A tryptophan stands out on the helical face of this target, a class I SAM-dependent methyltransferase from Actinomycetes. Around it lie small hydrophobic side chains, several arginines and an acidic loop. The binder is a 66-residue minibinder.

Target: MPLTRDGTGPSCCLPGVGRFLAVLAAGCVGGMIGEMGTGVGVGAAWMASAMPADCRLVTVEMDPVRVTAARRVLADESRVEVVQGDSFDELARRAPFDLLFVDGGPSDQVVDLVRIGGRLVFDDVTPVAALPADSPFRTNDPKRDFFLADPRLVATEVVLPDLRNSLMVGTRVQ

Starting binder: SHPLSRVEIRARFMQALQEGDVERARELAEQFESVGDDPFDNRTPEEVRNAASGMFEAIEIIEAAQ

Predicted starting complex, target first:
């Protein structure tokens, strides 16, 4: 079934994630925002709604059906570009970013796309308290581990209000 | 009650659309179009109608792909 009230549907930008991104986007005066994985545009819509007038947003999606749908919904957002293609390749051509949101697996290459002083956000992390007792992710979550150990980042985990989902948030310092 | 801003309605619309729930997406697109003055969204009535048109077109695209 489609999205429920509690937002537990598969693989979408949760409202808590969207609101958090909007908070960060509001600070990107004259900046460039990037998103890996547009989907139909949930994350992009949240960020565009809050970003300053002089800010630009580039979002990249591989699936042509999703690209076409996102372009229709975001047609009145002249500051937003929906690009069909490989997220890393297309975003690298437009780097550096003041805010970069990654929906999916981490890549240490993506840190290089963020301007020093800029922000990197990964979602799809489960806080330890919400994991099953026998989950291997309790002691070894590659996303959490990478983000918290990378010397280029000053980073933390932010547990969302649903207590079942987290963001990894970092500022690039080198 | 808590009236939703067009920003929140659009976000919920896009979530429903991503999940393929075209019936819910249509309800939300209609709701988006019906919001009057919104202190968080300064679109003109014409801009609201144009944005809503894009939402309905996106529903058709997703529905055809199901």
């Amino acid at each position: 079934m489609p999205l429920t009230r509690d937002g537990t549907g598969p693989s979408c930008c949760l409202p808590g994630v969207g609101r958090f991104l909007a908070v960060l986007a509001a600070g990107c005066v004259g900046g460039m925002i990037g998103e890996m994985g547009t989907g139909v545009g949930v994350g992009a819509a949240w960020m565009a709604s809050a970003m300053p007038a002089d800010c630009r947003l580039v979002t990249v999606e591989m699936d042509p059906v999703r690209v076409t749908a996102a372009r229709r919904v975001l047609a009145d957002e002249s500051r937003v570009e929906v690009v069909q293609g490989d997220s890393f390749d297309e975003l690298a051509r437009r780097a550096p970013f003041d805010l970069l949101f990654v929906d999916g697996g981490p890549s240490d290459q993506v840190v290089d796309l963020v301007r020093i002083g800029g922000r990197l956000v990964f979602d799809d992390v489960t806080p330890v308290a919400a994991l099953p007792a026998d989950s291997p992710f309790r002691t070894n979550d590659p996303k959490r581990d990478f983000f918290l150990a990378d010397p280029r980042l000053v980073a933390t985990e932010v547990v969302l209000p649903d207590l079942r989902n987290s963001l990894m948030v970092g500022t690039r310092v080198q | 009650s808590h009236p939703l801003s067009r920003v929140e309605i659009r976000a919920r619309f896009m979530q429903a659309l991503q999940e393929g729930d075209v019936e819910r997406a249509r309800e939300l697109a209609e709701q988006f179009e019906s919001v009057g003055d919104d202190p968080f969204d300064n679109r003109t009535p014409e801009e609201v109608r144009n944005a809503a048109s894009g939402m309905f077109e996106a529903i058709e695209i997703i529905e055809a792909a199901q």

Structures and outcomes alike are computed, with each effect judged by comparing predicted interfaces rather than by measurement.

The binder's first helix runs past target Trp46, Val40 and Val73, while its third helix lies along target Val65 to Arg72. Between them, a binder loop offers Arg43 to target Asp76 and Glu77. Mutations always refer to the binder, and each round starts from the current lead.

We begin with G54N, in the third helix, where the glycine only grazes target Arg72 and Val73. The variant is predicted to bind more strongly than the starting design and becomes the current lead. Asn54 rests against target Arg72, and binder Ala58 turns from target Ala69 toward that arginine. The added side chain probably supplies surface that glycine lacks.

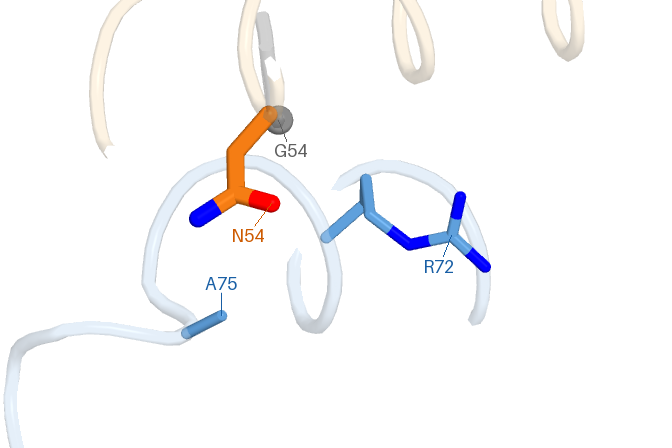
G54N near target Arg72 and Ala75, with the old side chain gray, the new one orange and target residues blue. The close-ups each come from a single predicted structure, whose polar contacts are dashed; the text counts only contacts that most of the models share.

The I62A mutant shortens a third-helix side chain that leans on target Ala69. It should bind far less avidly than the current lead. Ala62 keeps no lasting contact, binder Ile61 also leaves Ala69, and the binder sits differently. A target residue this small seems to need a partner that reaches out to it.

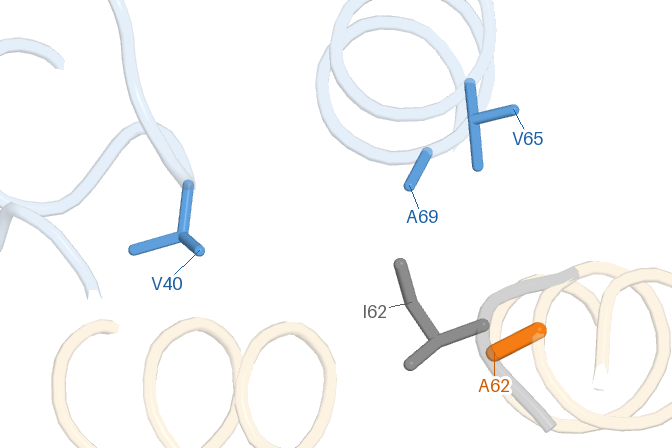
I62A with target Val40, Val65 and Ala69.

Consider M14V + E19Y, both in the first helix. Met14 lies among target Gly41, Val42, Ala45, Val73 and Leu74, while Glu19 brushes target Leu3. The pair leaves predicted binding about the same and is not kept. Val14 covers only target Val40 to Val42, and Tyr19 finds no regular partner. Binder Arg10 gains a hydrogen bond to the backbone of target Ala45, which may offset the valine's shorter reach.

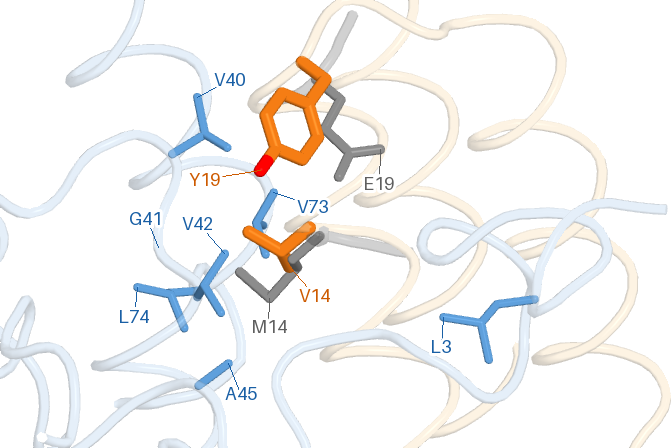
M14V + E19Y with target Leu3, Val40 to Val42, Ala45, Val73 and Leu74.

N54S + E57S changes two neighbors of target Arg72: Asn54 rests against it, and Glu57 forms a salt bridge with it. When these are applied, contact with the target should weaken greatly. Ser57 still hydrogen-bonds to the arginine, but Ser54 hardly reaches it. Small, neutral serines probably replace neither the charge pairing nor the covered surface.

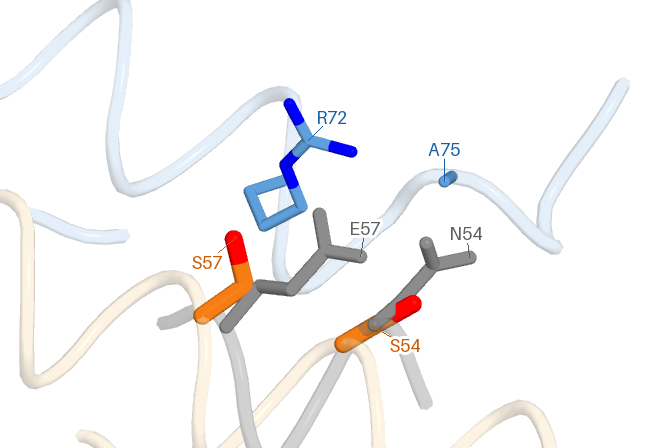
N54S + E57S beside target Arg72 and Ala75.

Next comes R43Y + I62F, replacing the loop arginine paired with target Asp76 and the isoleucine on target Ala69. The variant is predicted to bind much less strongly than the current lead. Phe62 spreads over target Val65, Arg66 and Ala69, but Tyr43 has no stable contact, and binder Arg10 also loses Asp76. Leaving that carboxylate unpaired may be costly, though the ring could also fit poorly.

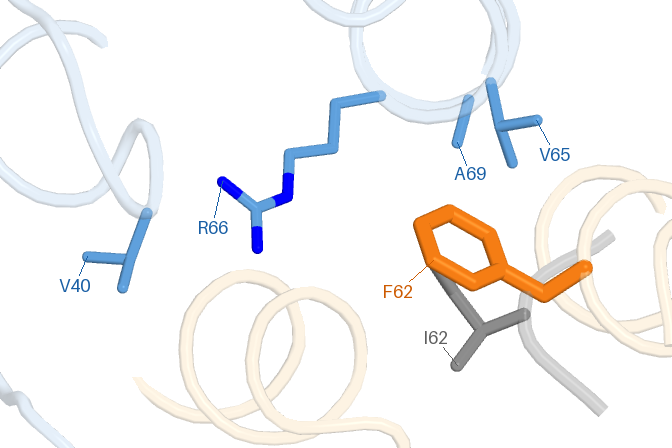
I62F with target Val40, Val65, Arg66 and Ala69.

The M14I + Q18A mutant alters the methionine between target Val42 and Val73, plus a glutamine that touches target Cys12 and hydrogen-bonds to the Val40 backbone. It should bind far less avidly. Ile14 touches target Val40, Gly41 and Val73, while Ala18 still meets Val40 but cannot make the hydrogen bond. Since a branched valine at 14 was tolerated in another pairing, the missing amide is a reasonable suspect.

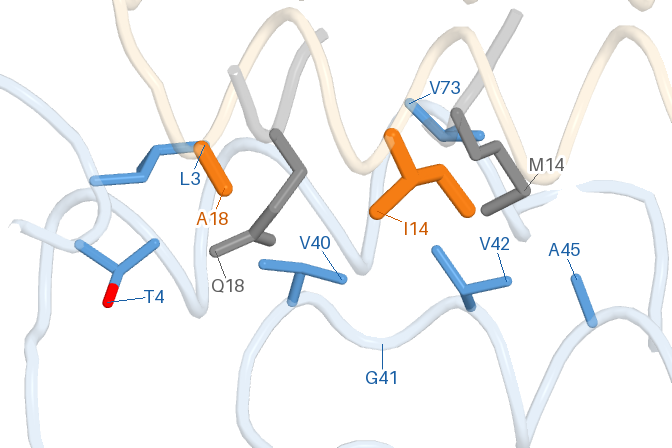
M14I + Q18A with target Leu3, Thr4, Val40 to Val42, Ala45 and Val73.

Now take E19A + I61L. Glu19 only skims target Leu3, whereas Ile61, in the third helix, spans target Thr68, Ala69 and Arg72. Predicted binding worsens sharply. Ala19 has no consistent contact, and Leu61 keeps Thr68 and Arg72 but misses Ala69. Isoleucine's shape may suit this spot better, although neither mutation is tried alone.

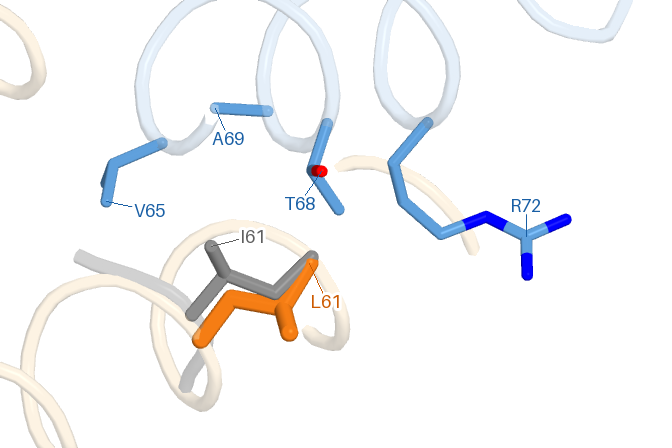
I61L with target Val65, Thr68, Ala69 and Arg72.

Q18H + A58Y puts rings in place of the glutamine bonded to target Val40 and the alanine against target Arg72. Contact with the target should weaken severely. The model cannot place the binder reliably, so there are no new contacts to interpret. Tyrosine may crowd the closely facing helices, or histidine may fail to reproduce the backbone bond.

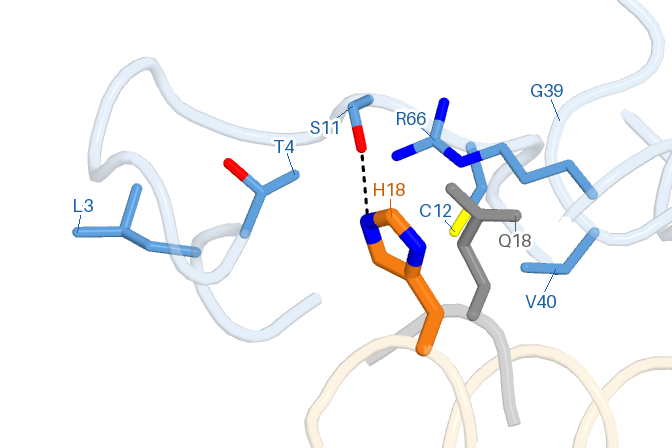
Q18H with target Leu3, Thr4, Ser11, Cys12, Gly39, Val40 and Arg66.

In E8Q + A58W, the first-helix glutamate being replaced forms a salt bridge with target Arg19, and the alanine again adjoins target Arg72. This variant is predicted to bind far less strongly. Once more, no trustworthy arrangement emerges. Both unplaced variants carry a large aromatic at 58, suggesting too little room there, though the lost charge may contribute.

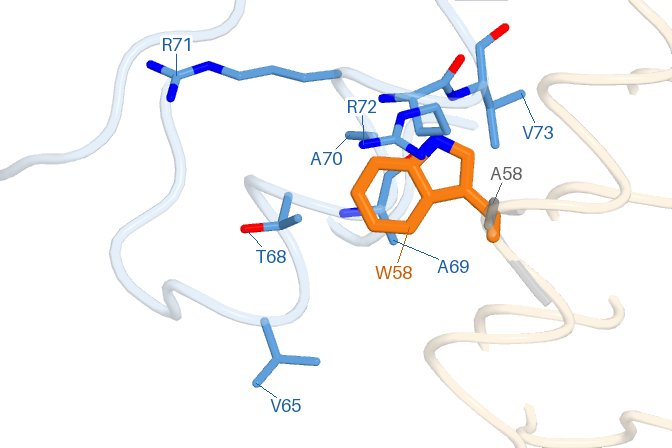
A58W, laid onto the earlier design's pose, with target Val65 and Thr68 to Val73.

The L17F mutant enlarges a first-helix leucine that sits against target Val40. It should bind much less avidly than the current lead. Phe17 reaches target Ala69 and Val73 as well, but binder Gln18 loses its bond to Val40, Met14 leaves target Leu74, and Ile61 leaves Ala69. The ring appears to gain its contacts at its neighbors' expense.

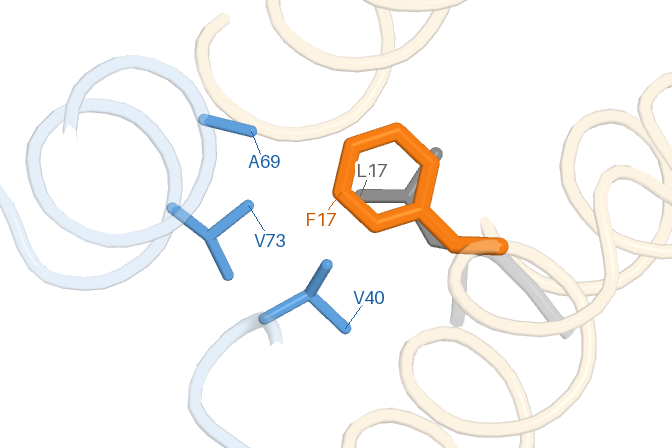
L17F with target Val40, Ala69 and Val73.

Consider F13L + Q15A in the same helix, where Phe13 leans on target Val73 and Gln15 brushes target Cys13 and Val42. The pair improves predicted binding, and this variant becomes the current lead. Leu13 has no steady partner and Ala15 stays marginal. However, binder Glu8 now meets target Trp46, and Arg10 rests on target Ala45 and hydrogen-bonds to its backbone. The smaller side chains may let the helix settle better.

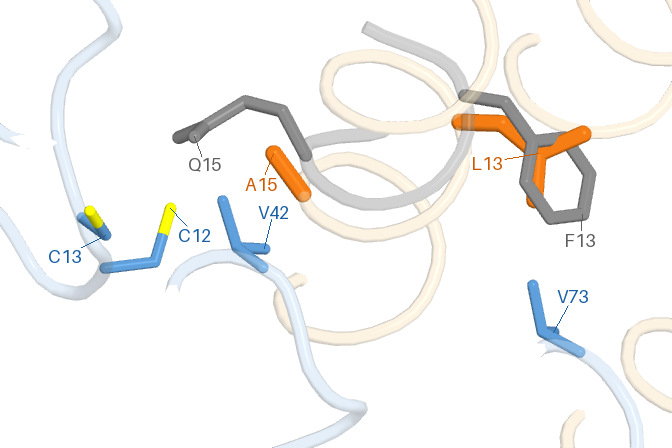
F13L + Q15A with target Cys12, Cys13, Val42 and Val73.

A15Q + L17I acts on two light contacts, Ala15 near target Cys12 and Val42, and Leu17 now just grazing target Val40 and Val73. When it is applied, binding should weaken greatly. Gln15 remains peripheral, and Ile17 presses on Val40. These contacts do not explain the loss.

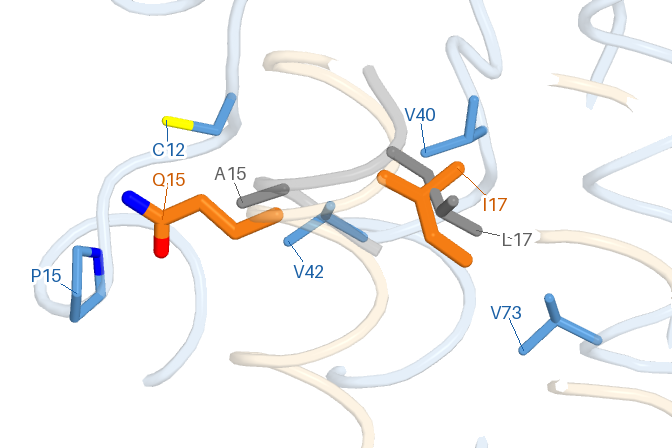
A15Q + L17I with target Cys12, Pro15, Val40, Val42 and Val73.

A11Q + A15Q replaces the alanine against target Trp46 and the one near target Cys12 and Val42. The variant is predicted to bind about as strongly as the current lead, which stays. Gln11 keeps the tryptophan contact and Gln15 touches little, while binder Val7 leaves target Trp46 and Ser49, and Glu8 loses its salt bridge to target Arg19. This edge seems adaptable. Tolerance of Gln15 here also points toward L17I as the previous round's problem.

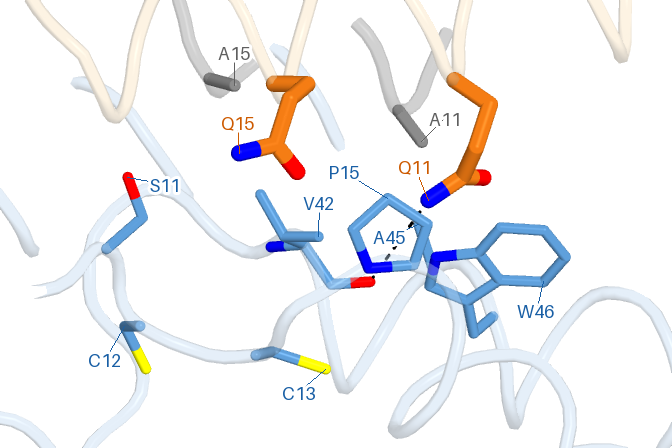
A11Q + A15Q with target Ser11 to Cys13, Pro15, Val42, Ala45 and Trp46.

The R10K + E19K mutant brings two lysines into the first helix. Arg10 bonds to the target Ala45 backbone, touches Val73 and pairs with Glu77, while Glu19 skims target Ser11 and Cys12. The mutant should bind far less avidly. Lys10 switches to target Asp76 and the Val73 backbone, and Lys19 hardly touches Cys12. Positive charge alone may be insufficient, since arginine's broad guanidinium can bridge partners that a single amine cannot.

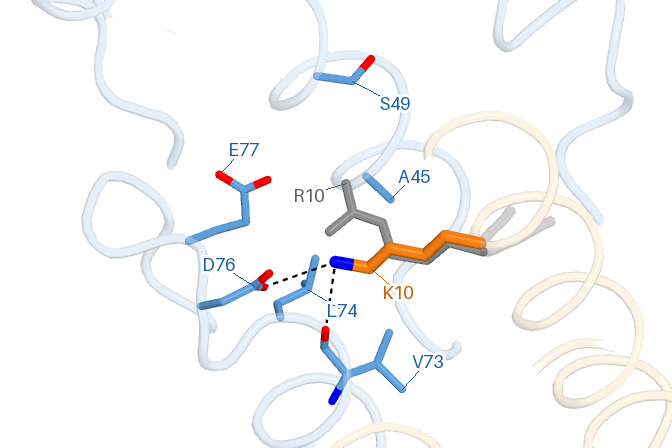
R10K with target Ala45, Ser49, Val73, Leu74, Asp76 and Glu77.

Take V7M + A15G, where Val7 sits against target Trp46 and Ser49, and Ala15 lies near target Cys12 and Val42. Predicted binding worsens considerably. Both positions keep their partners, and binder Met14 loses target Leu74, which hardly accounts for the drop. Glycine may loosen the helix, or methionine may fit less well.

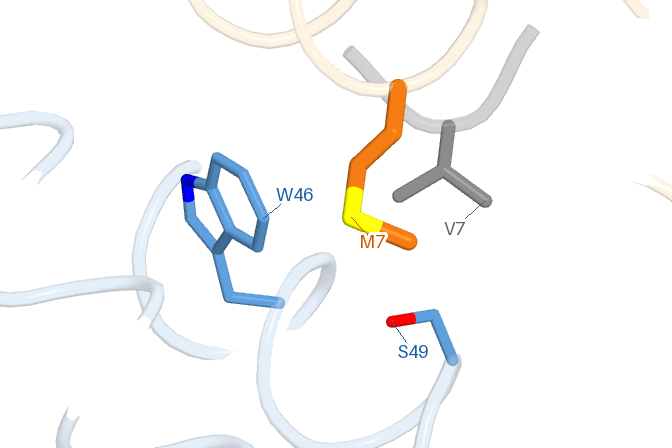
V7M with target Trp46 and Ser49.

I62S returns to the isoleucine on target Ala69. With this mutation, contact with the target should weaken greatly. Ser62 holds no partner and the binder moves, with Gln18 losing its bond to target Val40 and Asn54 leaving target Arg72. As with alanine, a short side chain seems unable to anchor this end of the helix.

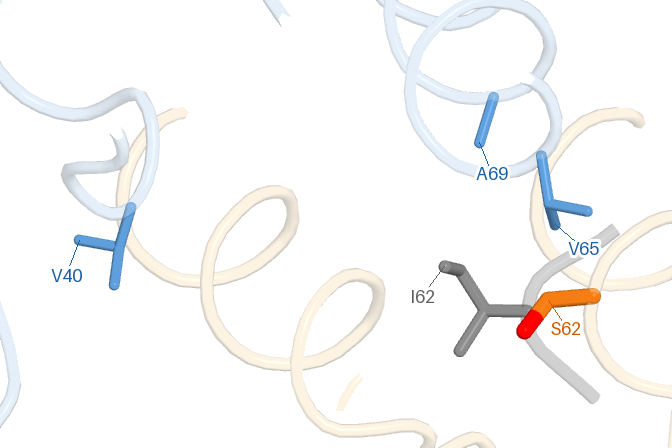
I62S with target Val40, Val65 and Ala69.

R10M + A58S replaces the arginine linking target Ala45 and Glu77, and the alanine facing target Ala69 and Arg72. The variant is predicted to bind much less strongly. Ser58 adds a hydrogen bond to the Ala69 backbone, but Met10 retains only nonpolar contact with Ala45, and binder Arg43 loses target Asp76. Weaker pairing with the acidic loop is a plausible cause.

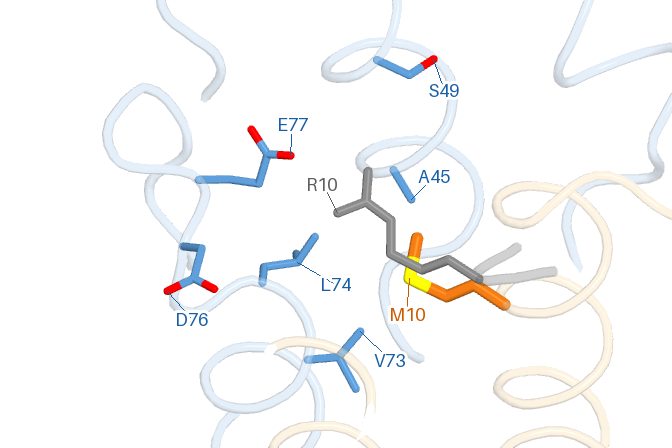
R10M with target Ala45, Ser49, Val73, Leu74, Asp76 and Glu77.

The M14L + A58G mutant changes the methionine amid target Val40 to Val42, Ala45, Val73 and Leu74, and the alanine facing target Ala69 and Arg72. It should bind more avidly and becomes the current lead. Leu14 keeps Val40 to Val42 and Val73, while Gly58 makes only faint contact. Binder Arg10 shifts from Val73 to Leu74, and Ile61 regains Ala69. Trimming both positions may allow a closer fit, but their contributions cannot be separated.

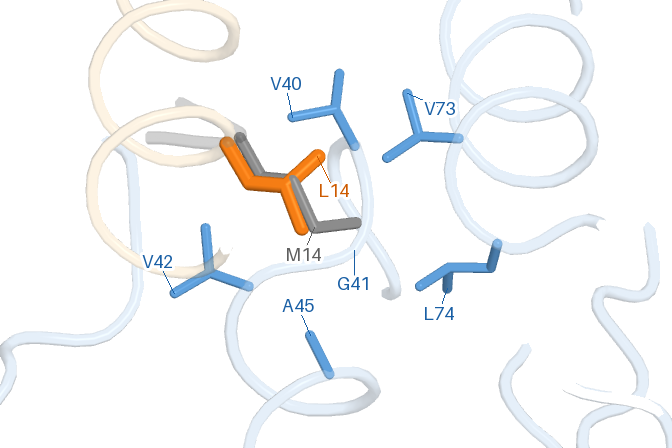
M14L with target Val40 to Val42, Ala45, Val73 and Leu74.

This is the best design overall, carrying F13L + M14L + Q15A + G54N + A58G. Its interface is modelled with confidence, and its predicted binding is far stronger than that of the starting design.

Final binder: SHPLSRVEIRARLLAALQEGDVERARELAEQFESVGDDPFDNRTPEEVRNAASNMFEGIEIIEAAQ

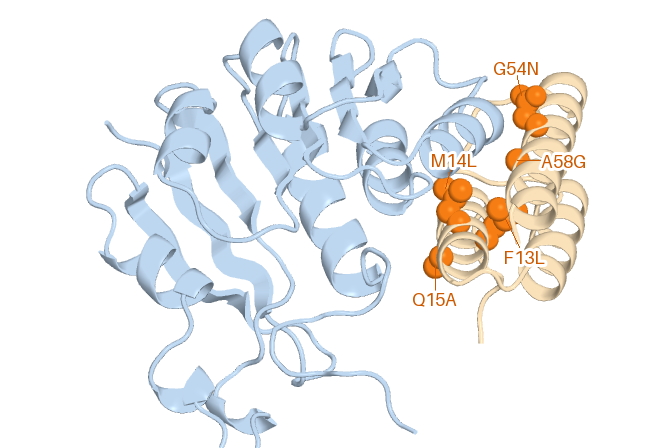
The whole final complex, with the target pale blue, the binder pale orange and side chains that differ from the start as orange spheres.

For this target, the predictions favor moderate aliphatic side chains held in place by a few polar links. In the first helix, that means Val7 and Ala11 against target Trp46, Leu14 between target Val40 and Val73, and Gln18 bonded to the Val40 backbone. Binder Arg10 and Arg43 answer target Glu77 and Asp76, and Glu8 pairs with target Arg19. In the third helix, Asn54 and Glu57 suit target Arg72, while Ile61 and Ile62 cover target Ala69.

The clearest things to avoid are a short side chain at binder position 62 and phenylalanine at 17. Evidence from paired mutations also argues against large rings at 58 and against replacing either arginine or Gln18. The predictions favor leaving these anchors intact and keeping nearby side chains small enough for them to seat.